A nanobody against D-alanine--poly(phosphoribitol) ligase subunit 2

The target was D-alanine--poly(phosphoribitol) ligase subunit 2 from Planctomycetia.

Target sequence: MMIDSEPLPKLIKFIQNELMGNSSVTISQDDDLLGGGHIDSMGIMRLIAYLESEFGISVPPEDVTIENFESPRTIATYVQTALNQRS

Starting nanobody, numbered sequentially and not by an antibody scheme: QLQLVESGGGLVQAGGSLRLSCTASGFGFYMGWFRQGPGKEREFVASIHTLSGTTNYADSVKGRFTISRDNAKNTLYLQMNSLKSEDTAVYYCAASNRFLLPDVADPAEYNYWGKGTRVTVSS

Folding the sequences together gives this model.
């Protein structure tokens, strides 16, 4: 199936609109989401729920690490890897 | 690489107080303090989740020690009051890269460690 919208544009849109809550704030794929204090524990949990719902993947607690979640790019890579492993 | 640098150790009389600091070069989901006394295994003292602020303490230090964090300075603190001779140890700052730890008191859950700062409590 060709509904393979790249995860990255969807992630950036979700993070800007739902987690940042300010449409005048833009983020880039390499922005540090964790170290800047812009996302809290609730934001991480909402992001996980979004990833599971939007992409149909499972995000085990042990996968929620700095390496996987520090930027939109690393999150998108994690999602793509998880999508590939479902097939 | 997350680097952790402790400071504030020293010699203090029983009943006294000390404040330990740990400056971190990057982000960790958990930060905590462990200690190792002479001839003993490294033991848990306290932890804090950097995003939720949830804290945990070893029973031996509850009510005497307080863990806190300054997000702007990326610095972890341990306020130690009513010190006892059994508190004598090298105190280590530690951090974990995982959002949720199954056992915050298990040193194996922590990925990054400082070199430690020595606290000696004299009677």
């Amino acid at each position: 199936m060709m509904i393979d919208s790249e995860p990255l544009p969807k992630l950036i849109k979700f993070i800007q609109n739902e987690l940042m809550g300010n449409s005048s704030v833009t983020i880039s794929q390499d922005d540090d989401l964790l170290g800047g204090g812009h996302i809290d524990s609730m934001g991480i949990m909402r992001l996980i729920a979004y990833l599971e719902s939007e992409f149909g993947i499972s995000v085990p607690p042990e996968d929620v690490t700095i390496e996987n979640f520090e930027s939109p790019r690393t999150i998108a890579t994690y999602v793509q890897t998880a999508l590939n492993q479902r097939s | 690489q997350l680097q952790l640098v402790e400071s504030g150790g020293g010699l203090v009389q029983a009943g006294g107080s000390l404040r330990l600091s740990c400056t971190a070069s990057g982000f960790g989901f958990y930060m905590g303090w462990f200690r190792q006394g002479p001839g003993k295994e490294r033991e848990f003292v306290a932890s804090i989740h950097t995003l939720s602020g949830t804290t945990n303490y070893a029973d031996s230090v509850k009510g005497r020690f307080t863990i806190s964090r300054d997000n702007a300075k990326n610095t972890l603190y341990l306020q130690m009051n009513s010190l006892k001779s059994e508190d004598t140890a090298v105190y280590y700052c530690a951090a974990s890269n995982r959002f949720l730890l199954p056992d915050v008191a298990d040193p194996a859950e922590y990925n990054y460690w400082g070199k430690g700062t020595r606290v000696t409590v004299s009677s």

All structures were modelled, and every effect on binding should be read as a prediction, not a measurement.

The first mutant carried H49N, at a binder histidine that only grazed target S41. In the prediction it looked like a step backward from the starting design, which remained the reference, the best design so far. No reliable bound arrangement emerged. So light a contact hardly explained the loss, though the histidine may have supported the neighbouring binder loop.

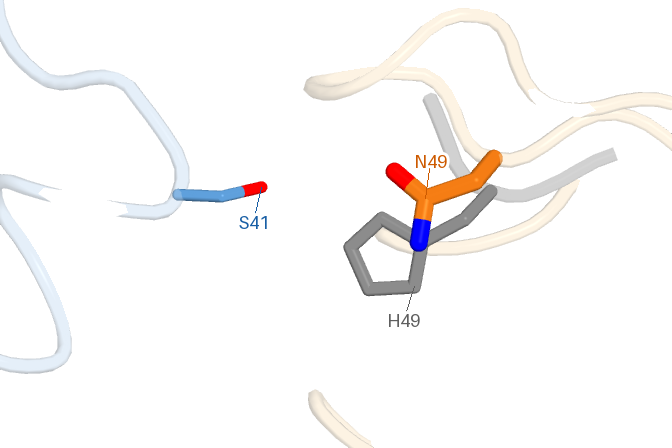
H49N near target S41, with the old side chain in gray, the new one in orange and the target in blue. The close-ups each come from a single predicted structure, whose polar contacts are dashed; the discussion ignores those that don't recur across predictions.

G28E and L51I came together. Binder G28 had brushed target I66, while L51 had rested against target D40 and S41. The mutant was predicted to bind far less strongly than the reference and could not be placed with confidence. Either a charged side chain in place of glycine or the altered branching at position 51 could have been responsible.

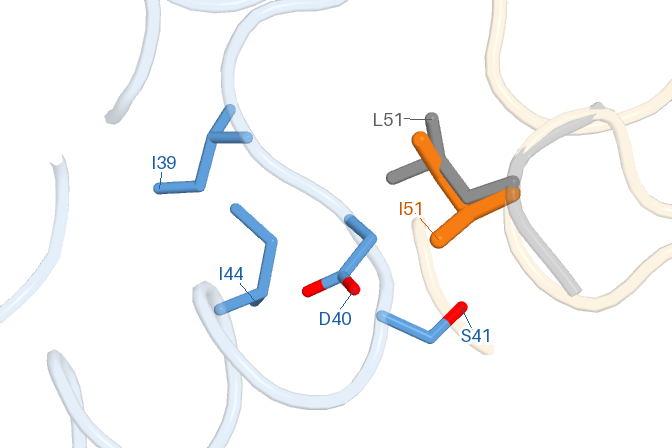
L51I laid onto the earlier design's pose, with target I39, D40, S41 and I44.

F29V shrank a binder residue whose ring had lain against target L34, T65 and I66. The model expected binding to fall steeply and found no convincing complex. Valine is also hydrophobic, but it probably lacked the reach to cover this patch.

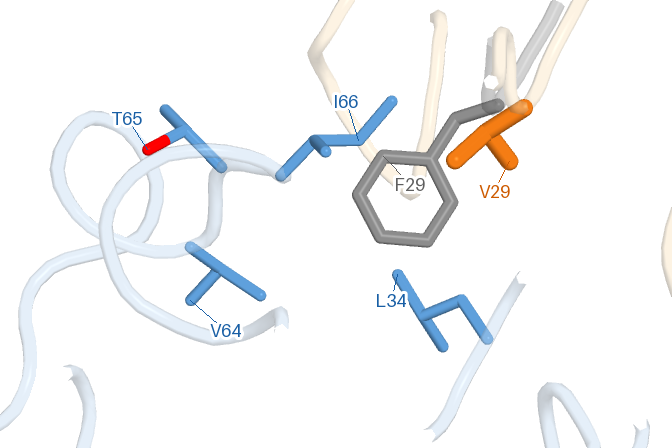
F29V with target L34, V64, T65 and I66.

L51I was then paired with F99V. Binder L51 had touched target D40 and S41, and F99 had nestled among target S41, I44, M45 and V64, with a backbone hydrogen bond to V64. Predicted binding trailed that of the reference by a wide margin, and the docking was uncertain. Losing so well surrounded a ring was plausibly costly, but the two edits could not be separated.

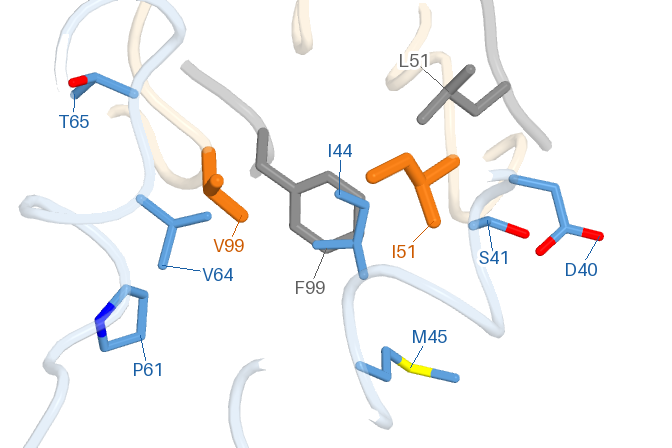
F99V and L51I with target D40, S41, I44, M45 and V64.

E109A removed a negative charge from a binder position with no lasting target contact. In the model this mutant outperformed the reference, and the edit was carried forward. A109 made no steady contact either, but binder N97 now leaned on target E67 and formed a hydrogen bond with it. The benefit seemed indirect, perhaps through a shift in the long binder loop that holds both positions.

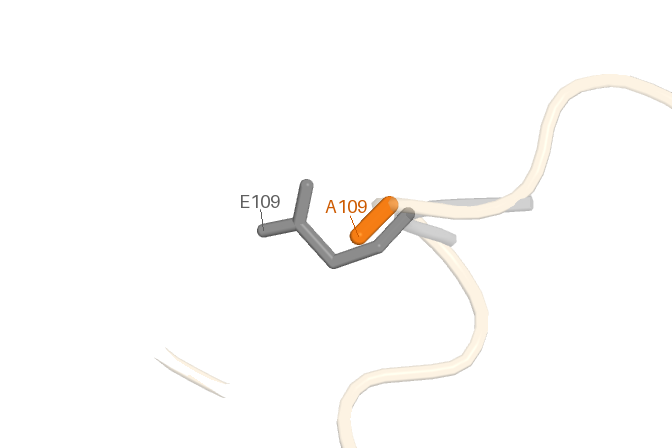
E109A, with no target residue close enough to be drawn.

G28D and L51Y altered the binder glycine at the edge of target I66 and the leucine that, in the new reference, lay against target S41. The pair looked like a long step backward in predicted binding, with no dependable pose. Both edits added bulk and polarity, and either might have disturbed a close fit.

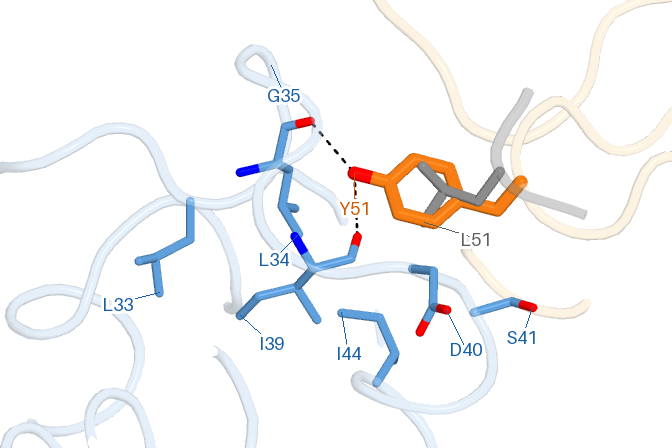
L51Y with target L34, I39, D40, S41 and I44.

L51F changed only the binder leucine beside target S41. This mutant was predicted to bind far more weakly than the reference, and its position on the target was unresolved. Since phenylalanine kept the site nonpolar, the likely difficulty was the size or shape of its rigid ring.

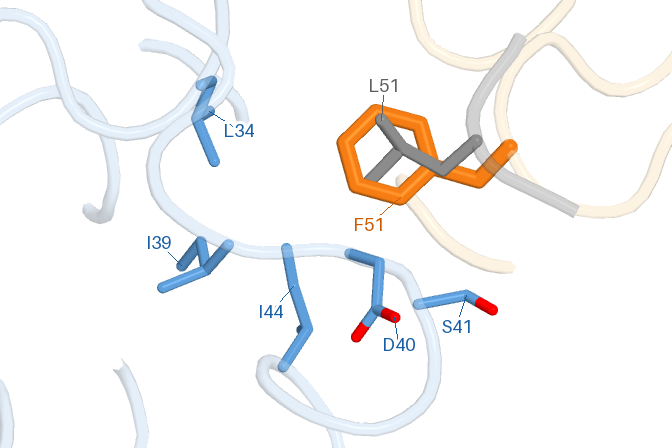
L51F with target L34, I39, D40, S41 and I44.

F29Y added a hydroxyl to the binder ring that met target L34, T65 and I66. Binding was expected to drop sharply, and no trustworthy complex was obtained. The tip of the ring may have faced a snug, largely nonpolar spot, where a hydroxyl would shed water without finding a hydrogen-bonding partner.

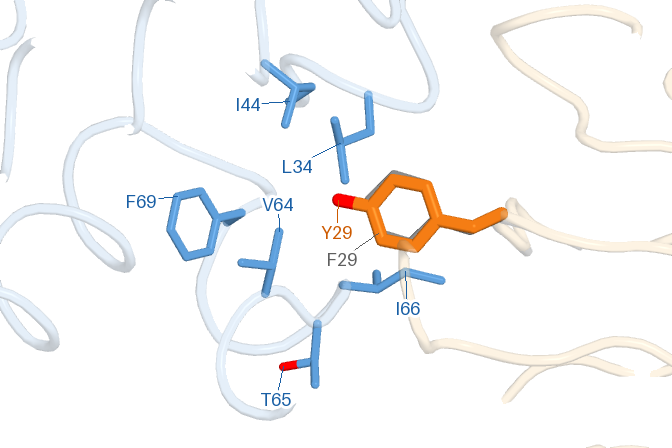
F29Y with target L34, I44, V64, T65, I66 and F69.

F27I replaced the binder ring that spanned target L34, G35 and I66. Computed binding lagged behind that of the reference. The isoleucine merely skimmed I66 and no longer reached L34 or G35. A broad, flat ring probably suited this surface because glycine, having no side chain, leaves the target backbone open to close packing.

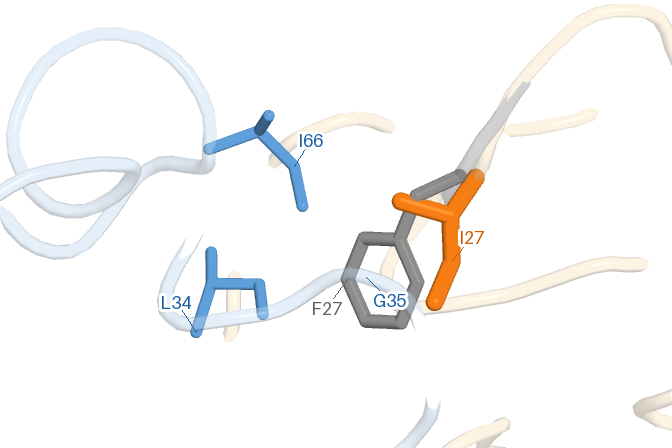
F27I with target L34, G35 and I66.

L51S put a small polar residue in place of the binder leucine next to target S41. The mutant greatly underperformed the reference in the prediction and had no well-defined placement. Although serine might seem a natural partner for a polar patch, the site apparently needed some nonpolar bulk.

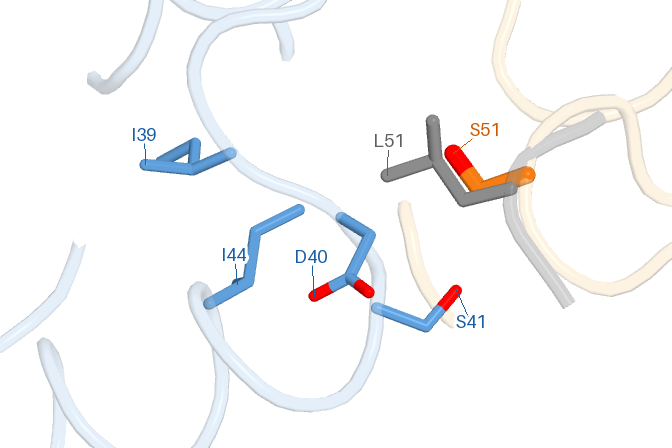
L51S with target I39, D40, S41 and I44.

L100F enlarged a binder residue that sat beside F99 but had no consistent contact with the target. It looked like a large improvement in predicted binding and joined E109A in the reference. The new ring lay against target M45, I48, P61 and V64. It seemed to reach a hydrophobic patch between two helices that leucine had left unused, extending the surface already covered by F99.

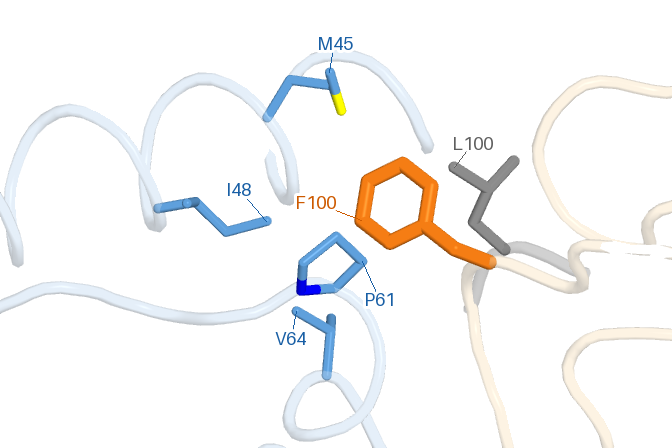
L100F with target M45, I48, P61 and V64.

F27Y placed a hydroxyl on the binder ring covering target L34, G35 and I66. The mutant was computed to bind less strongly than the reference. Tyrosine kept L34 and I66 but lost G35, and binder L51 lost its contact with target D40, which the reference had by then regained. Accommodating the hydroxyl may have nudged the binder out of its closest fit.

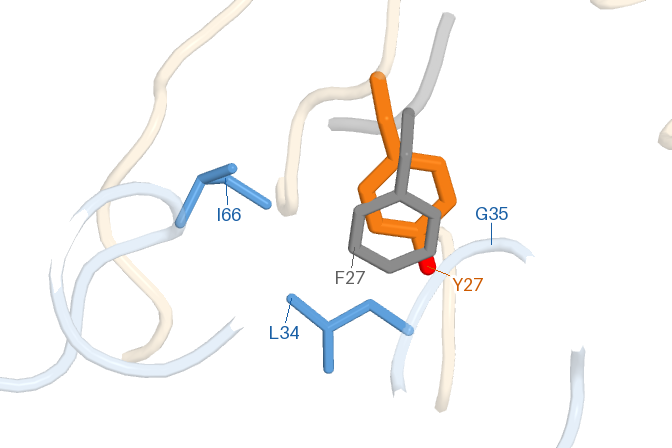
F27Y with target L34, G35 and I66.

G28A and L51V added a methyl group to the binder near target I66 and shortened the side chain resting on target D40 and S41. The model expected binding to fall. Both new residues kept their predecessors' contacts, but binder F99 parted from target M45. Either edit could have tilted the interface a little, and neither was retained.

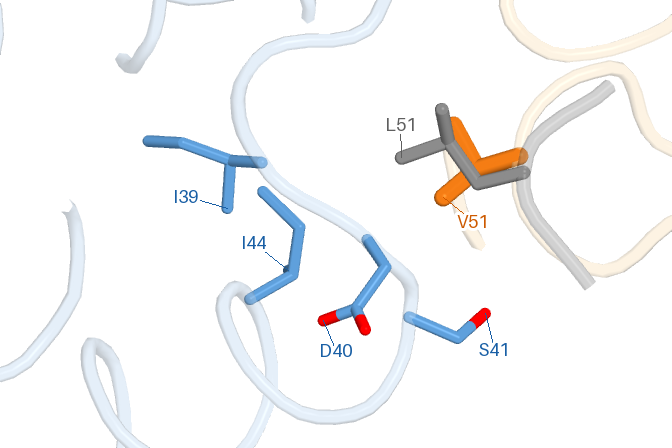
L51V with target I39, D40, S41 and I44.

S52A was combined with N97S. Binder S52 had only brushed target S41, whereas N97 had lain against target I66 and E67, with a backbone hydrogen bond to the former and another hydrogen bond to the latter. Predicted binding resembled that of the reference, which stayed unchanged. A52 still grazed S41, and S97 kept both its packing and its backbone bond with I66. The E67 contacts vanished, as did that between binder F99 and target M45, so these seemed dispensable here unless something else in the pair of edits compensated.

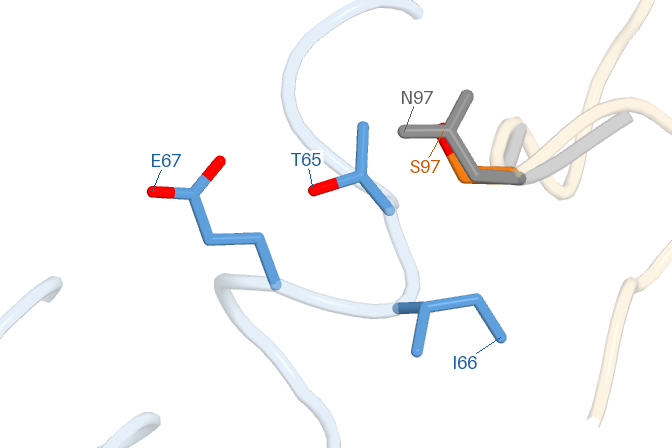
N97S with target T65, I66 and E67.

Y30W and Y112R changed two peripheral binder tyrosines. Y30 had no stable target contact, and Y112 lightly touched target E67. Modelled binding outperformed the reference, and both edits were kept. Neither new residue contacted the target steadily, so the contacts did not explain the gain. Arginine may have offered long-range attraction to the acidic target, or tryptophan may have steadied its own loop, but neither was tested alone.

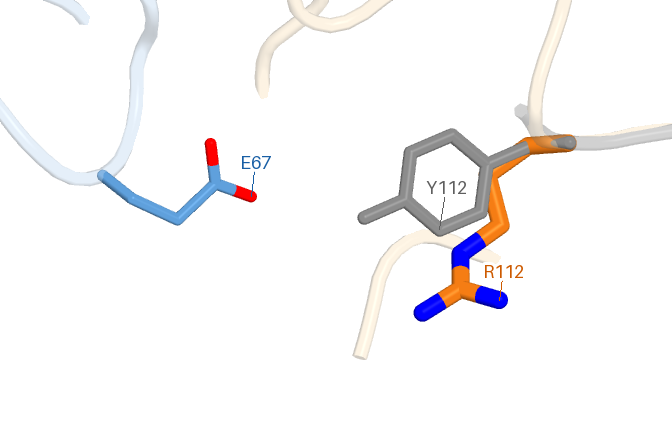
Y112R with target E67.

N97Y introduced a ring where the binder asparagine had packed against and hydrogen-bonded to target I66 and E67. In the prediction it looked like a major step backward, with no credible bound pose. Since serine had been tolerated, bulk was the likely problem: tyrosine may have kept the two backbones too far apart to bond.

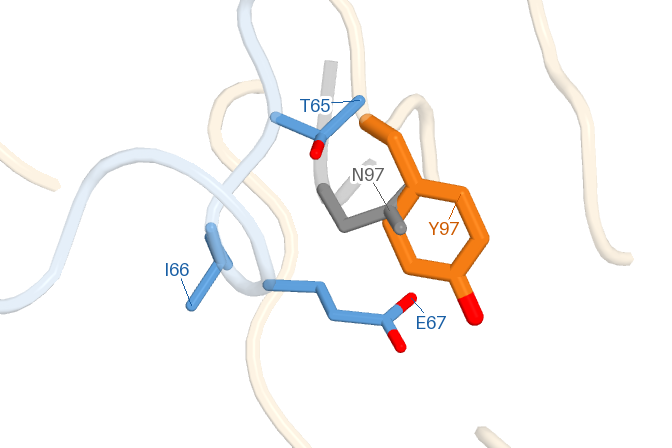
N97Y with target T65, I66 and E67.

F27Y returned alongside F29M. Both binder rings had touched target L34 and I66, with F27 also on G35 and F29 on T65. The mutant was predicted to bind less strongly than the reference. This time Y27 kept its predecessor's contacts, but M29 lost T65, and binder L51 and F99 drew away from target D40 and M45, respectively. Flexible methionine may have been an imperfect substitute for a ring, although F27Y had already been unfavorable alone.

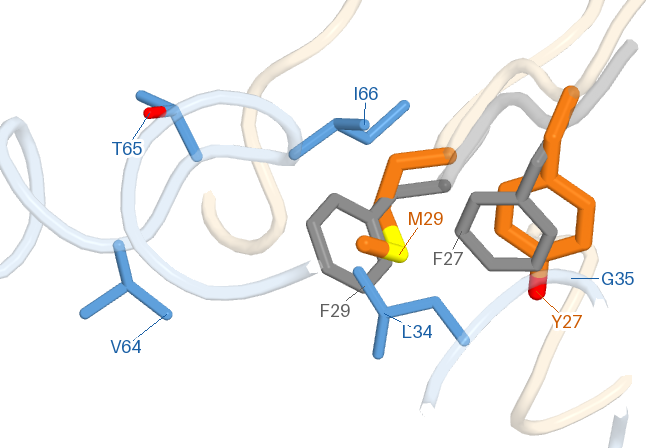
F27Y and F29M with target L34, G35, V64, T65 and I66.

F100M exchanged the binder ring on target M45, I48, P61 and V64 for a flexible chain. The model expected binding to fall a long way. Methionine retained only a glancing contact with P61. As leucine had also failed to engage this patch, the breadth and rigidity of the ring probably mattered beyond hydrophobicity alone.

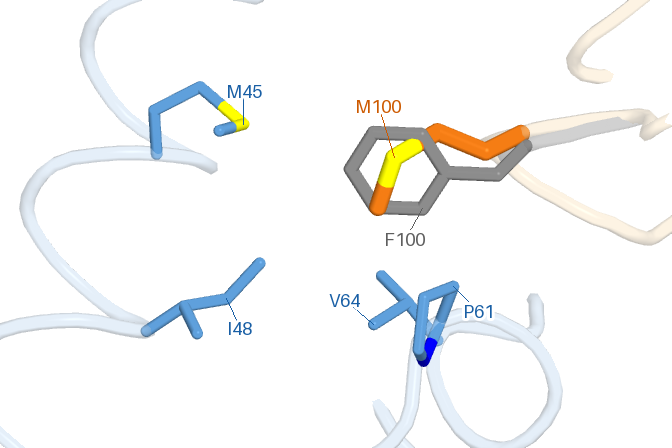
F100M with target M45, I48, P61 and V64.

The best design overall carried Y30W, L100F, E109A and Y112R. It was predicted to bind far better than the starting nanobody, and its interface was modelled with confidence.

Final sequence: QLQLVESGGGLVQAGGSLRLSCTASGFGFWMGWFRQGPGKEREFVASIHTLSGTTNYADSVKGRFTISRDNAKNTLYLQMNSLKSEDTAVYYCAASNRFFLPDVADPAAYNRWGKGTRVTVSS

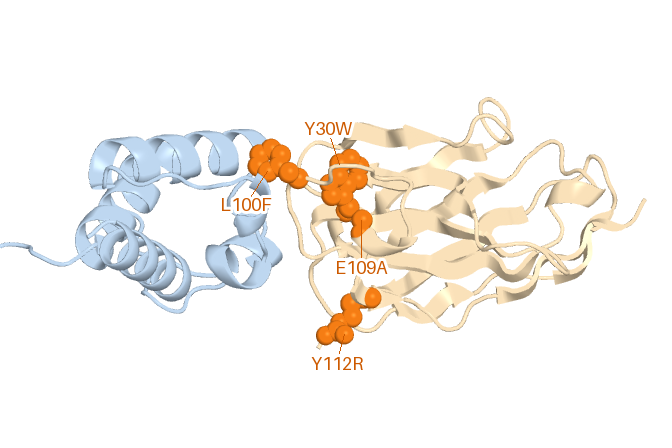
The final complex, with the target in pale blue, the binder in pale orange and the side chains that differ from the start as orange spheres.

The predictions favored a binder that presented two pairs of phenylalanines to a largely nonpolar surface. F27 and F29 covered the target around L34 and I66, while F99 and F100 covered the region of I44, M45, I48, P61 and V64, with F100 giving the clearest gain. Position 51 did best with leucine against target D40 and S41. Position 97 suited a compact residue, asparagine or apparently serine, that preserved the backbone hydrogen bond to target I66, alongside the one from F99 to target V64. Away from the contacts, the predictions favored alanine over glutamate at binder position 109, and W30 with R112 as a pair.

They argued against aliphatic or hydroxyl-bearing replacements for the binder's phenylalanines wherever these were tried, a ring or a small polar residue at position 51, a bulky ring at 97, and asparagine at 49. Glycine at 28 and phenylalanine at 99 also seemed best left in place, although each was changed only in company with another edit.